The surface covered by this nanobody centres on a helix of the target, a PaaI family thioesterase, and extends to neighbouring strands and the N-terminus. It mixes hydrophobic side chains with charged ones.

Target sequence: MPPYARGLDVAIDGEMDGRAVLIMPWSKKVMGRPGFFHGGAITGLLELAGLVLLRDRLALEDPTARFKPINVTTSFMRGAVERDCRAVAQVERLGRNLANISAIAWQDSPDKPIASAQLAYRIRRGG

Starting nanobody: QVQLQESGGGLVQAGGSLRLSCAASGITNNFNTLAWYRQTPGKQRERIAIISLAGSTNYVDSVKGRFTISRDDAKNTMYLQMNSLIPEDTAVYYCNLLDLLTYPGEQFWGRGTQVTVSS

All structures and outcomes are computed, with each effect judged from a predicted interface rather than measured. Numbering is sequential along each chain, not by an antibody scheme. Every replacement is made in the binder and compared with the parent sequence, the best design up to that step.

## Step 1: positions 33 and 98

With lysine in place of Thr33 and valine in place of Leu98, predicted affinity is severely compromised. Lys33 trades a hydrogen bond with target Asp56 for a salt bridge, but Val98 loses the leucine's packing against target Ala59 and Pro63. Binder Arg47, Ile50 and Leu53 also lose contacts, suggesting a disturbed fit along the helix. The parent is retained.

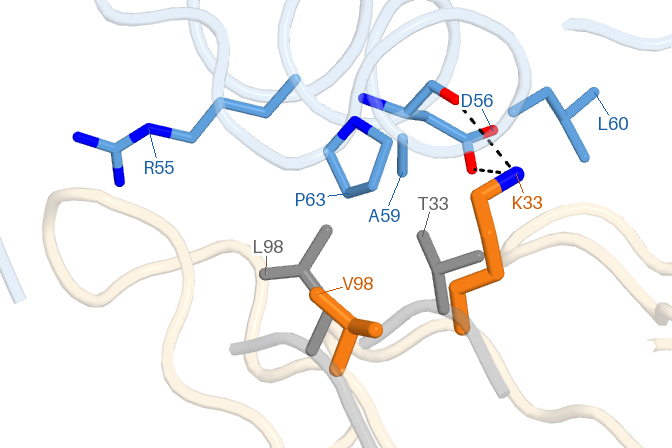
Lysine in place of Thr33 and valine in place of Leu98 near target Asp56, Ala59 and Pro63, with old side chains gray, new ones orange and target residues blue. In every panel, a dashed line is a polar contact in that particular model; some don't hold up in repeat predictions, and the text doesn't count them.

## Step 2: positions 50, 101 and 107

Following threonine in place of Ile50, isoleucine in place of Leu101 and arginine in place of Gln107, the target is predicted to be bound less well. The smaller, polar Thr50 keeps target Leu60 but loses Ala59, a plausible cost. Ile101 still packs against target Met1, and position 107 remains peripheral. None is kept.

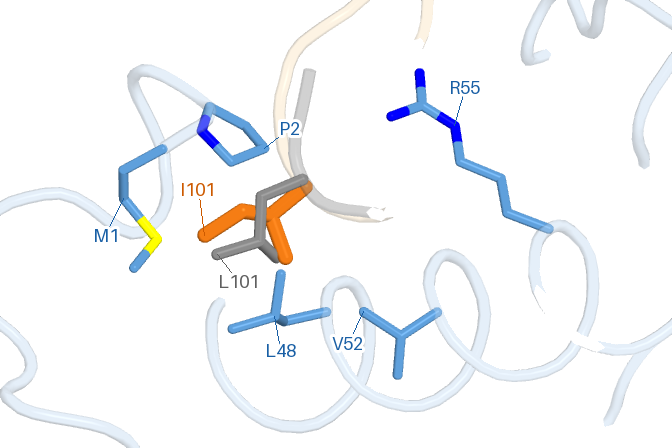
Isoleucine in place of Leu101 near target Met1, Pro2 and Leu48.

## Step 3: positions 103 and 105

Once isoleucine in place of Tyr103 and threonine in place of Gly105 are introduced, computed affinity is essentially unchanged. Ile103 gives up the tyrosine's packing and hydrogen bond with target Phe67, while Thr105 gains a hydrogen bond to target Arg55. These effects may cancel, and the parent stands.

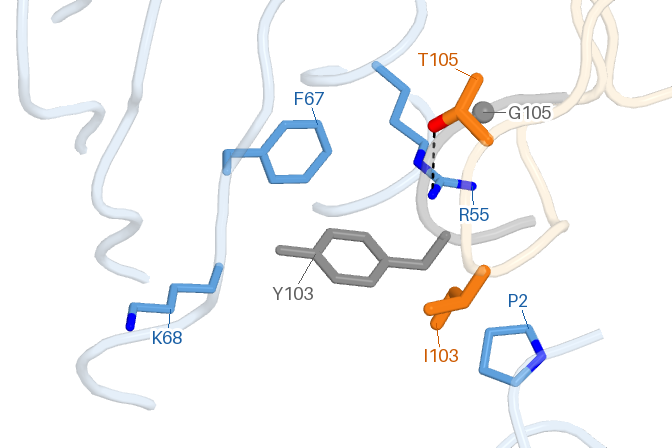
Isoleucine in place of Tyr103 and threonine in place of Gly105 near target Arg55 and Phe67.

## Step 4: positions 31, 100 and 104

Serine in place of Phe31, phenylalanine in place of Leu100 and tyrosine in place of Pro104 sharply compromise predicted affinity. In the parent, Phe31 covers a hydrophobic patch of target Val10, Ala11, Ile12, Leu22 and Val52, which serine is probably too small and polar to fill. The variant cannot be placed reliably on the target, so its contacts are unknown, and it is discarded.

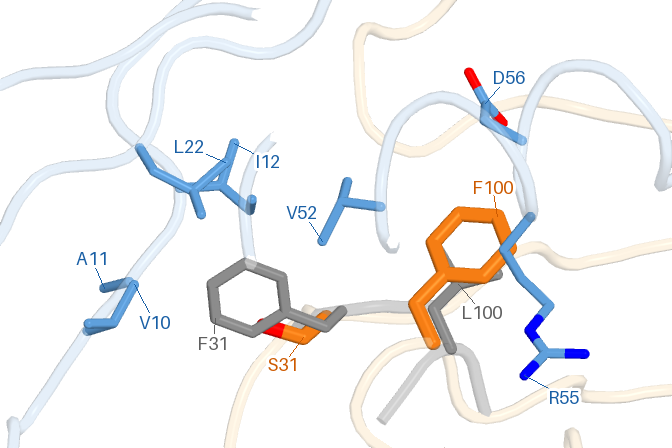
Serine in place of Phe31 and phenylalanine in place of Leu100, with target Ile12, Leu22, Val52 and Arg55.

## Step 5: positions 31, 54 and 103

After leucine in place of Phe31, aspartate in place of Ala54 and tryptophan in place of Tyr103, modelled binding is weaker than the parent's. Leu31 no longer reaches target Val10 or Ala11, the charged Asp54 loses the packing along target Gly18 to Ala20, and Trp103 leaves target Phe67 for Met1. Any of these could contribute, and none is kept.

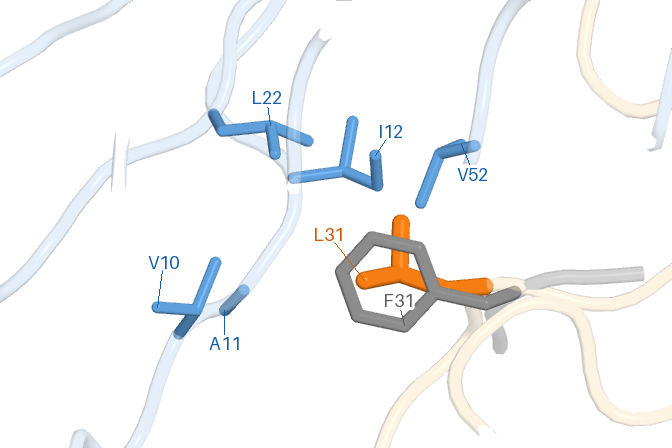
Leucine in place of Phe31 near target Val10, Ala11, Ile12, Leu22 and Val52.

## Step 6: positions 33 and 56

With alanine in place of Thr33 and glutamate in place of Ser56, predicted affinity is higher. Ala33 gives up its hydrogen bond to target Asp56, but binder Ser52 and the Ala54 backbone now bond to that carboxylate. Glu56 and Ser52 both gain packing against target Leu60. The smaller residue at 33 may let CDR2 settle against the helix, although neither replacement is tested alone. This design becomes the parent.

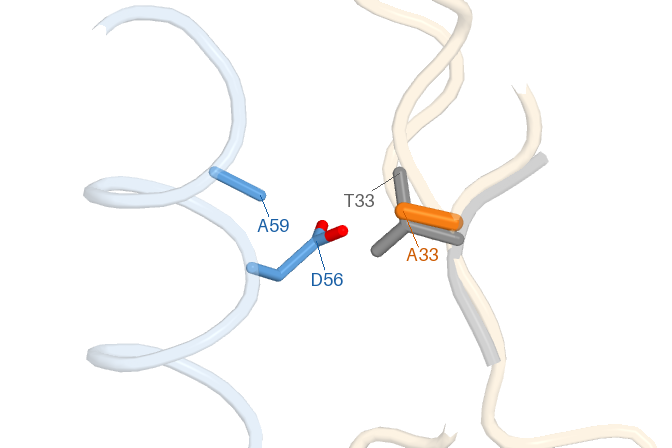
Alanine in place of Thr33 near target Asp56 and Ala59.

## Step 7: positions 52, 53 and 100

Predicted affinity is heavily compromised by tyrosine in place of Ser52, valine in place of Leu53 and aspartate in place of Leu100. No dependable binding arrangement emerges. In the parent, Leu100 lies against target Val52, Arg55 and Asp56, where a carboxylate might be poorly solvated and repelled by Asp56. Tyr52 might also crowd the helix. The parent is retained.

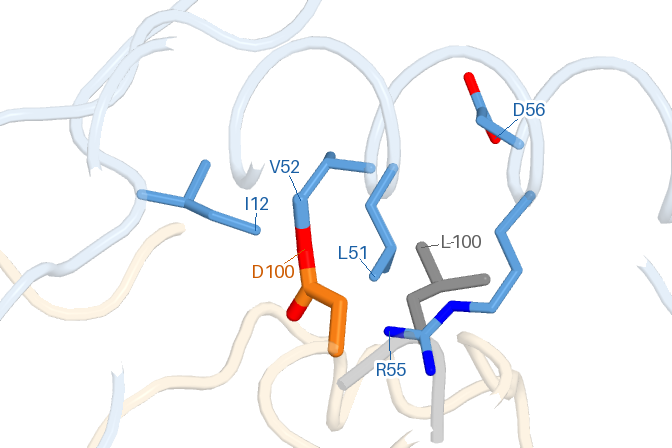
Aspartate in place of Leu100, with target Val52, Arg55 and Asp56.

## Step 8: position 54

Following leucine in place of Ala54, the target is expected to be bound more tightly. Where alanine offers a backbone hydrogen bond to target Asp56, leucine packs across target Glu15, Gly18, Arg19 and Ala20. Burying this surface, which presumably includes the aliphatic parts of the charged residues, appears to outweigh the loss of that bond and the one from binder Ser52. As the sole replacement, Leu54 earns the credit and is carried forward.

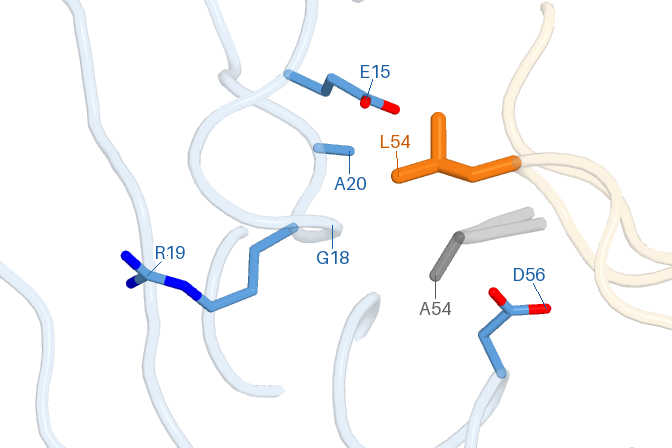
Leucine in place of Ala54 near target Glu15, Gly18, Arg19 and Ala20.

## Step 9: positions 54 and 98

Once glycine in place of Leu54 and phenylalanine in place of Leu98 are introduced, computed affinity is much lower. Gly54 recovers the backbone bond to target Asp56 but forfeits the leucine's packing. Phe98 adds contact with target Ala59 and Pro63, yet binder Glu56 and Asn58 lose their hold on target Leu60. Neither replacement is kept.

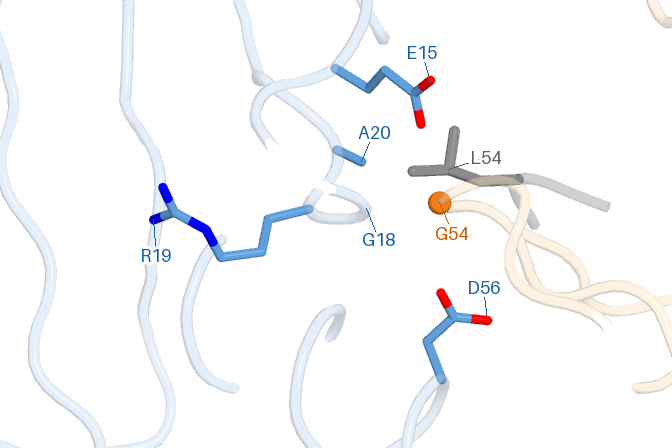
Glycine in place of Leu54 near target Gly18, Ala20 and Asp56.

## Step 10: positions 29, 54 and 98

Lysine in place of Asn29, phenylalanine in place of Leu54 and phenylalanine in place of Leu98 greatly impair predicted affinity. Lys29 gains contacts with target Met1 and Val10, while binder Phe31 loses Val10. Phe54 shifts from target Gly18 and Arg19 toward Ile12. Phe98 is common to this step and the previous one, so its bulk is suspect, though unproven as the cause. The parent stands.

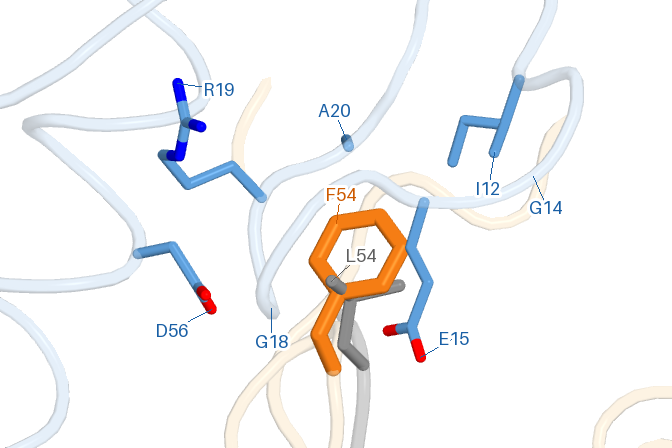
Phenylalanine in place of Leu54 near target Ile12, Glu15 and Ala20.

## Step 11: positions 58, 99 and 104

After arginine in place of Asn58, serine in place of Asp99 and glutamate in place of Pro104, modelled binding is stronger than the parent's. Glu104 forms a salt bridge with target Arg66, where proline made a backbone hydrogen bond to Arg55. Arg58 exchanges a hydrogen bond for packing at target Leu60, Ser99 remains marginal, and binder Tyr103 gains a hydrogen bond to target Tyr4. The charge pair is a plausible contributor, and all three replacements enter the parent.

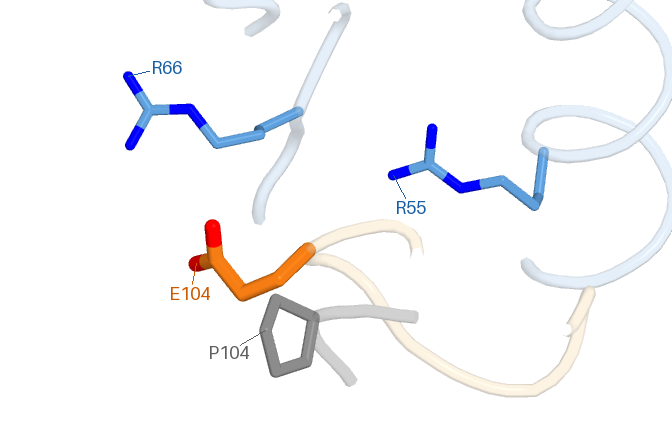
Glutamate in place of Pro104 near target Arg55 and Arg66.

## Step 12: positions 54 and 104

With alanine in place of Leu54 and proline in place of Glu104, predicted affinity is lower. These reversions remove the packing around target Gly18 and the salt bridge to target Arg66, and binder Tyr103 loses target Tyr4 and Leu51. The result agrees with steps 8 and 11 without separating the two positions. The parent is retained.

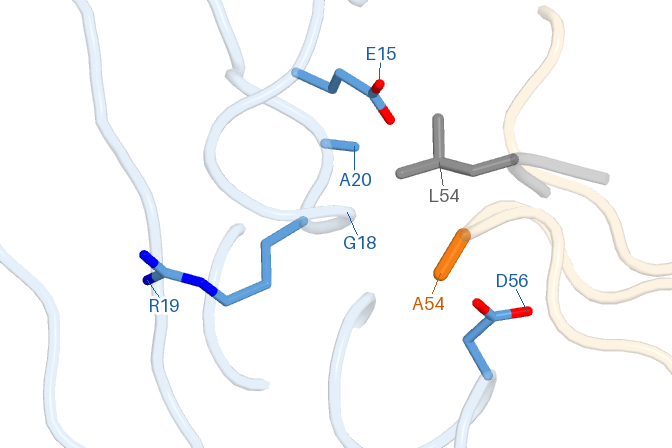
Alanine in place of Leu54 near target Glu15, Gly18, Arg19 and Ala20.

## Step 13: positions 52 and 103

Predicted affinity is compromised by leucine in place of Ser52 and arginine in place of Tyr103. Leu52 packs against target Leu60, as serine does. Arg103 keeps the backbone hydrogen bonds and contact with target Phe67 and Pro69, but loses Tyr4, Leu51 and Tyr121. A flexible cation probably suits this largely nonpolar site less than a phenol ring does. Neither is kept.

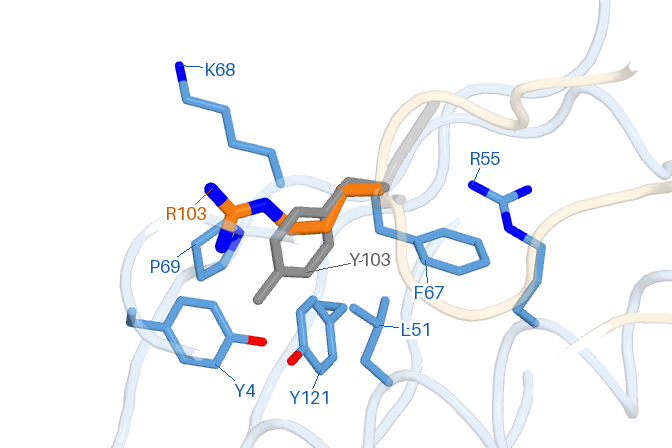
Arginine in place of Tyr103 among target Tyr4, Leu51, Phe67, Pro69 and Tyr121.

## Step 14: positions 52, 58 and 103

Following asparagine in place of Ser52, methionine in place of Arg58 and glutamate in place of Tyr103, the target is predicted to be bound less well. Asn52 adds a hydrogen bond to target Asp56, Met58 preserves contact with target Leu60, and binder Glu104 gains a salt bridge to target Lys68. Glu103, however, loses target Tyr4, Leu51 and Tyr121 just as arginine does, suggesting that neither charge substitutes for the ring. The parent stands.

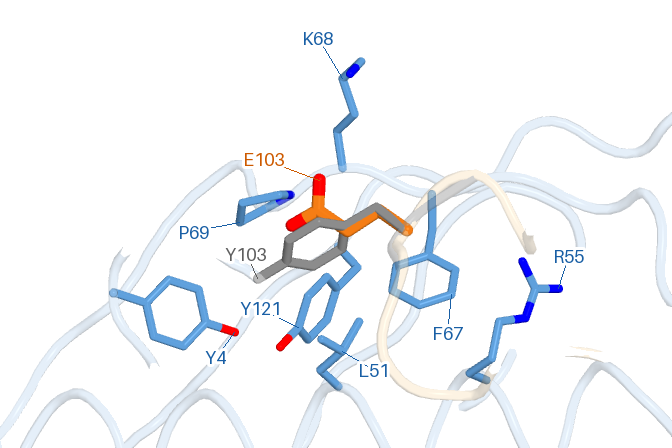
Glutamate in place of Tyr103 among target Tyr4, Leu51, Phe67, Pro69 and Tyr121.

## Step 15: positions 54 and 98

Once histidine in place of Leu54 and aspartate in place of Leu98 are introduced, computed affinity is lower. His54 hydrogen-bonds to target Asp56 and the Gly18 backbone but leaves Glu15, Arg19 and Ala20. Asp98 loses the packing on target Arg55 and only grazes Ala59. The new polar bonds apparently do not repay the lost packing, and both replacements are dropped.

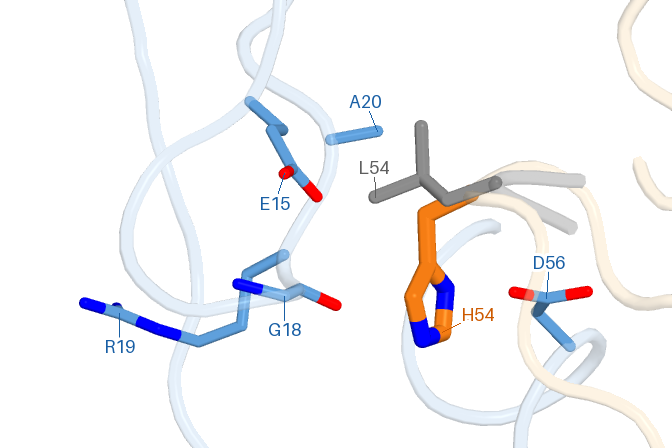
Histidine in place of Leu54 near target Gly18 and Asp56.

## Step 16: positions 50 and 54

Phenylalanine in place of both Ile50 and Leu54 reduces predicted affinity. Phe50 meets the same target residues as isoleucine, Ala59 and Leu60. Phe54 again leaves target Gly18 and Arg19, this time for Ile12 and Gly14. Shape may matter more than added hydrophobic bulk, but the contacts do not clearly explain the decline. The parent is retained.

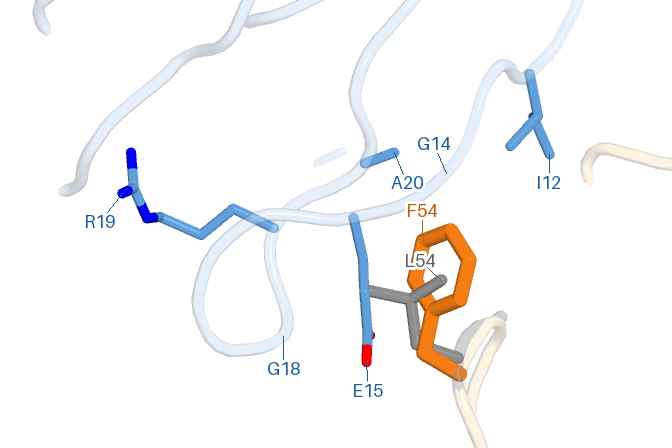
Phenylalanine in place of Leu54 near target Ile12, Gly14, Glu15 and Ala20.

## Step 17: position 31

After glutamate in place of Phe31, modelled binding is far weaker than the parent's. Of the hydrophobic target patch, Glu31 reaches only Ile12, and binder Glu104 loses its salt bridge to target Arg66. This lone replacement isolates position 31, where a carboxylate is presumably costly to bury and covers little of the surface. It is not kept.

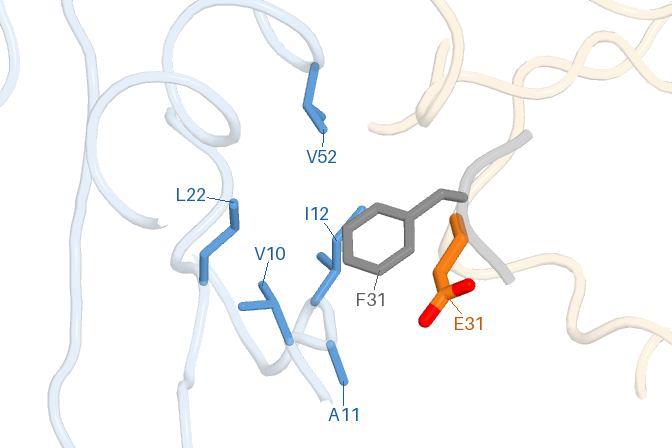
Glutamate in place of Phe31 near target Val10, Ala11, Ile12, Leu22 and Val52.

## The resulting design

The best design overall is that of step 11, carrying Ala33, Leu54, Glu56, Arg58, Ser99 and Glu104. Its interface is modelled with confidence, and its predicted binding is far better than that of the starting nanobody.

Final sequence: QVQLQESGGGLVQAGGSLRLSCAASGITNNFNALAWYRQTPGKQRERIAIISLLGETRYVDSVKGRFTISRDDAKNTMYLQMNSLIPEDTAVYYCNLLSLLTYEGEQFWGRGTQVTVSS

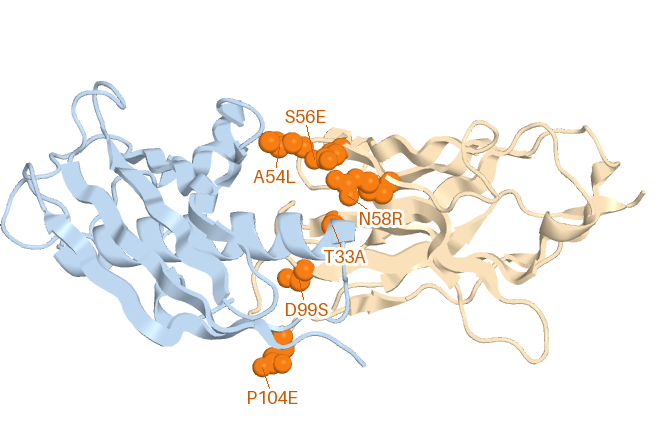
The final complex, with the target pale blue, the binder pale orange and side chains that differ from the start as orange spheres.

The predictions favor a binder with well-fitted hydrophobic side chains. The clearest cases, each tested alone, are phenylalanine at 31 on the target patch around Ile12, Leu22 and Val52, and leucine at 54 across target Glu15 and Gly18 to Ala20. Along the target helix from Val52 to Leu60, they favor aliphatic residues at binder positions 50, 98 and 100, a small residue at 33, and long side chains at 56 and 58 against target Leu60, although this evidence comes from combined replacements. In the final CDR3, they favor tyrosine at 103 among target Tyr4, Leu51, Phe67 and Tyr121, and glutamate at 104 opposite target Arg66.

The predictions argue against charge at binder positions 31 and 103, against smaller, polar or aromatic substitutes for Leu54, and more tentatively against extra bulk at 52 and 98. On this surface, a new hydrogen bond or salt bridge seldom appears to compensate for lost hydrophobic packing.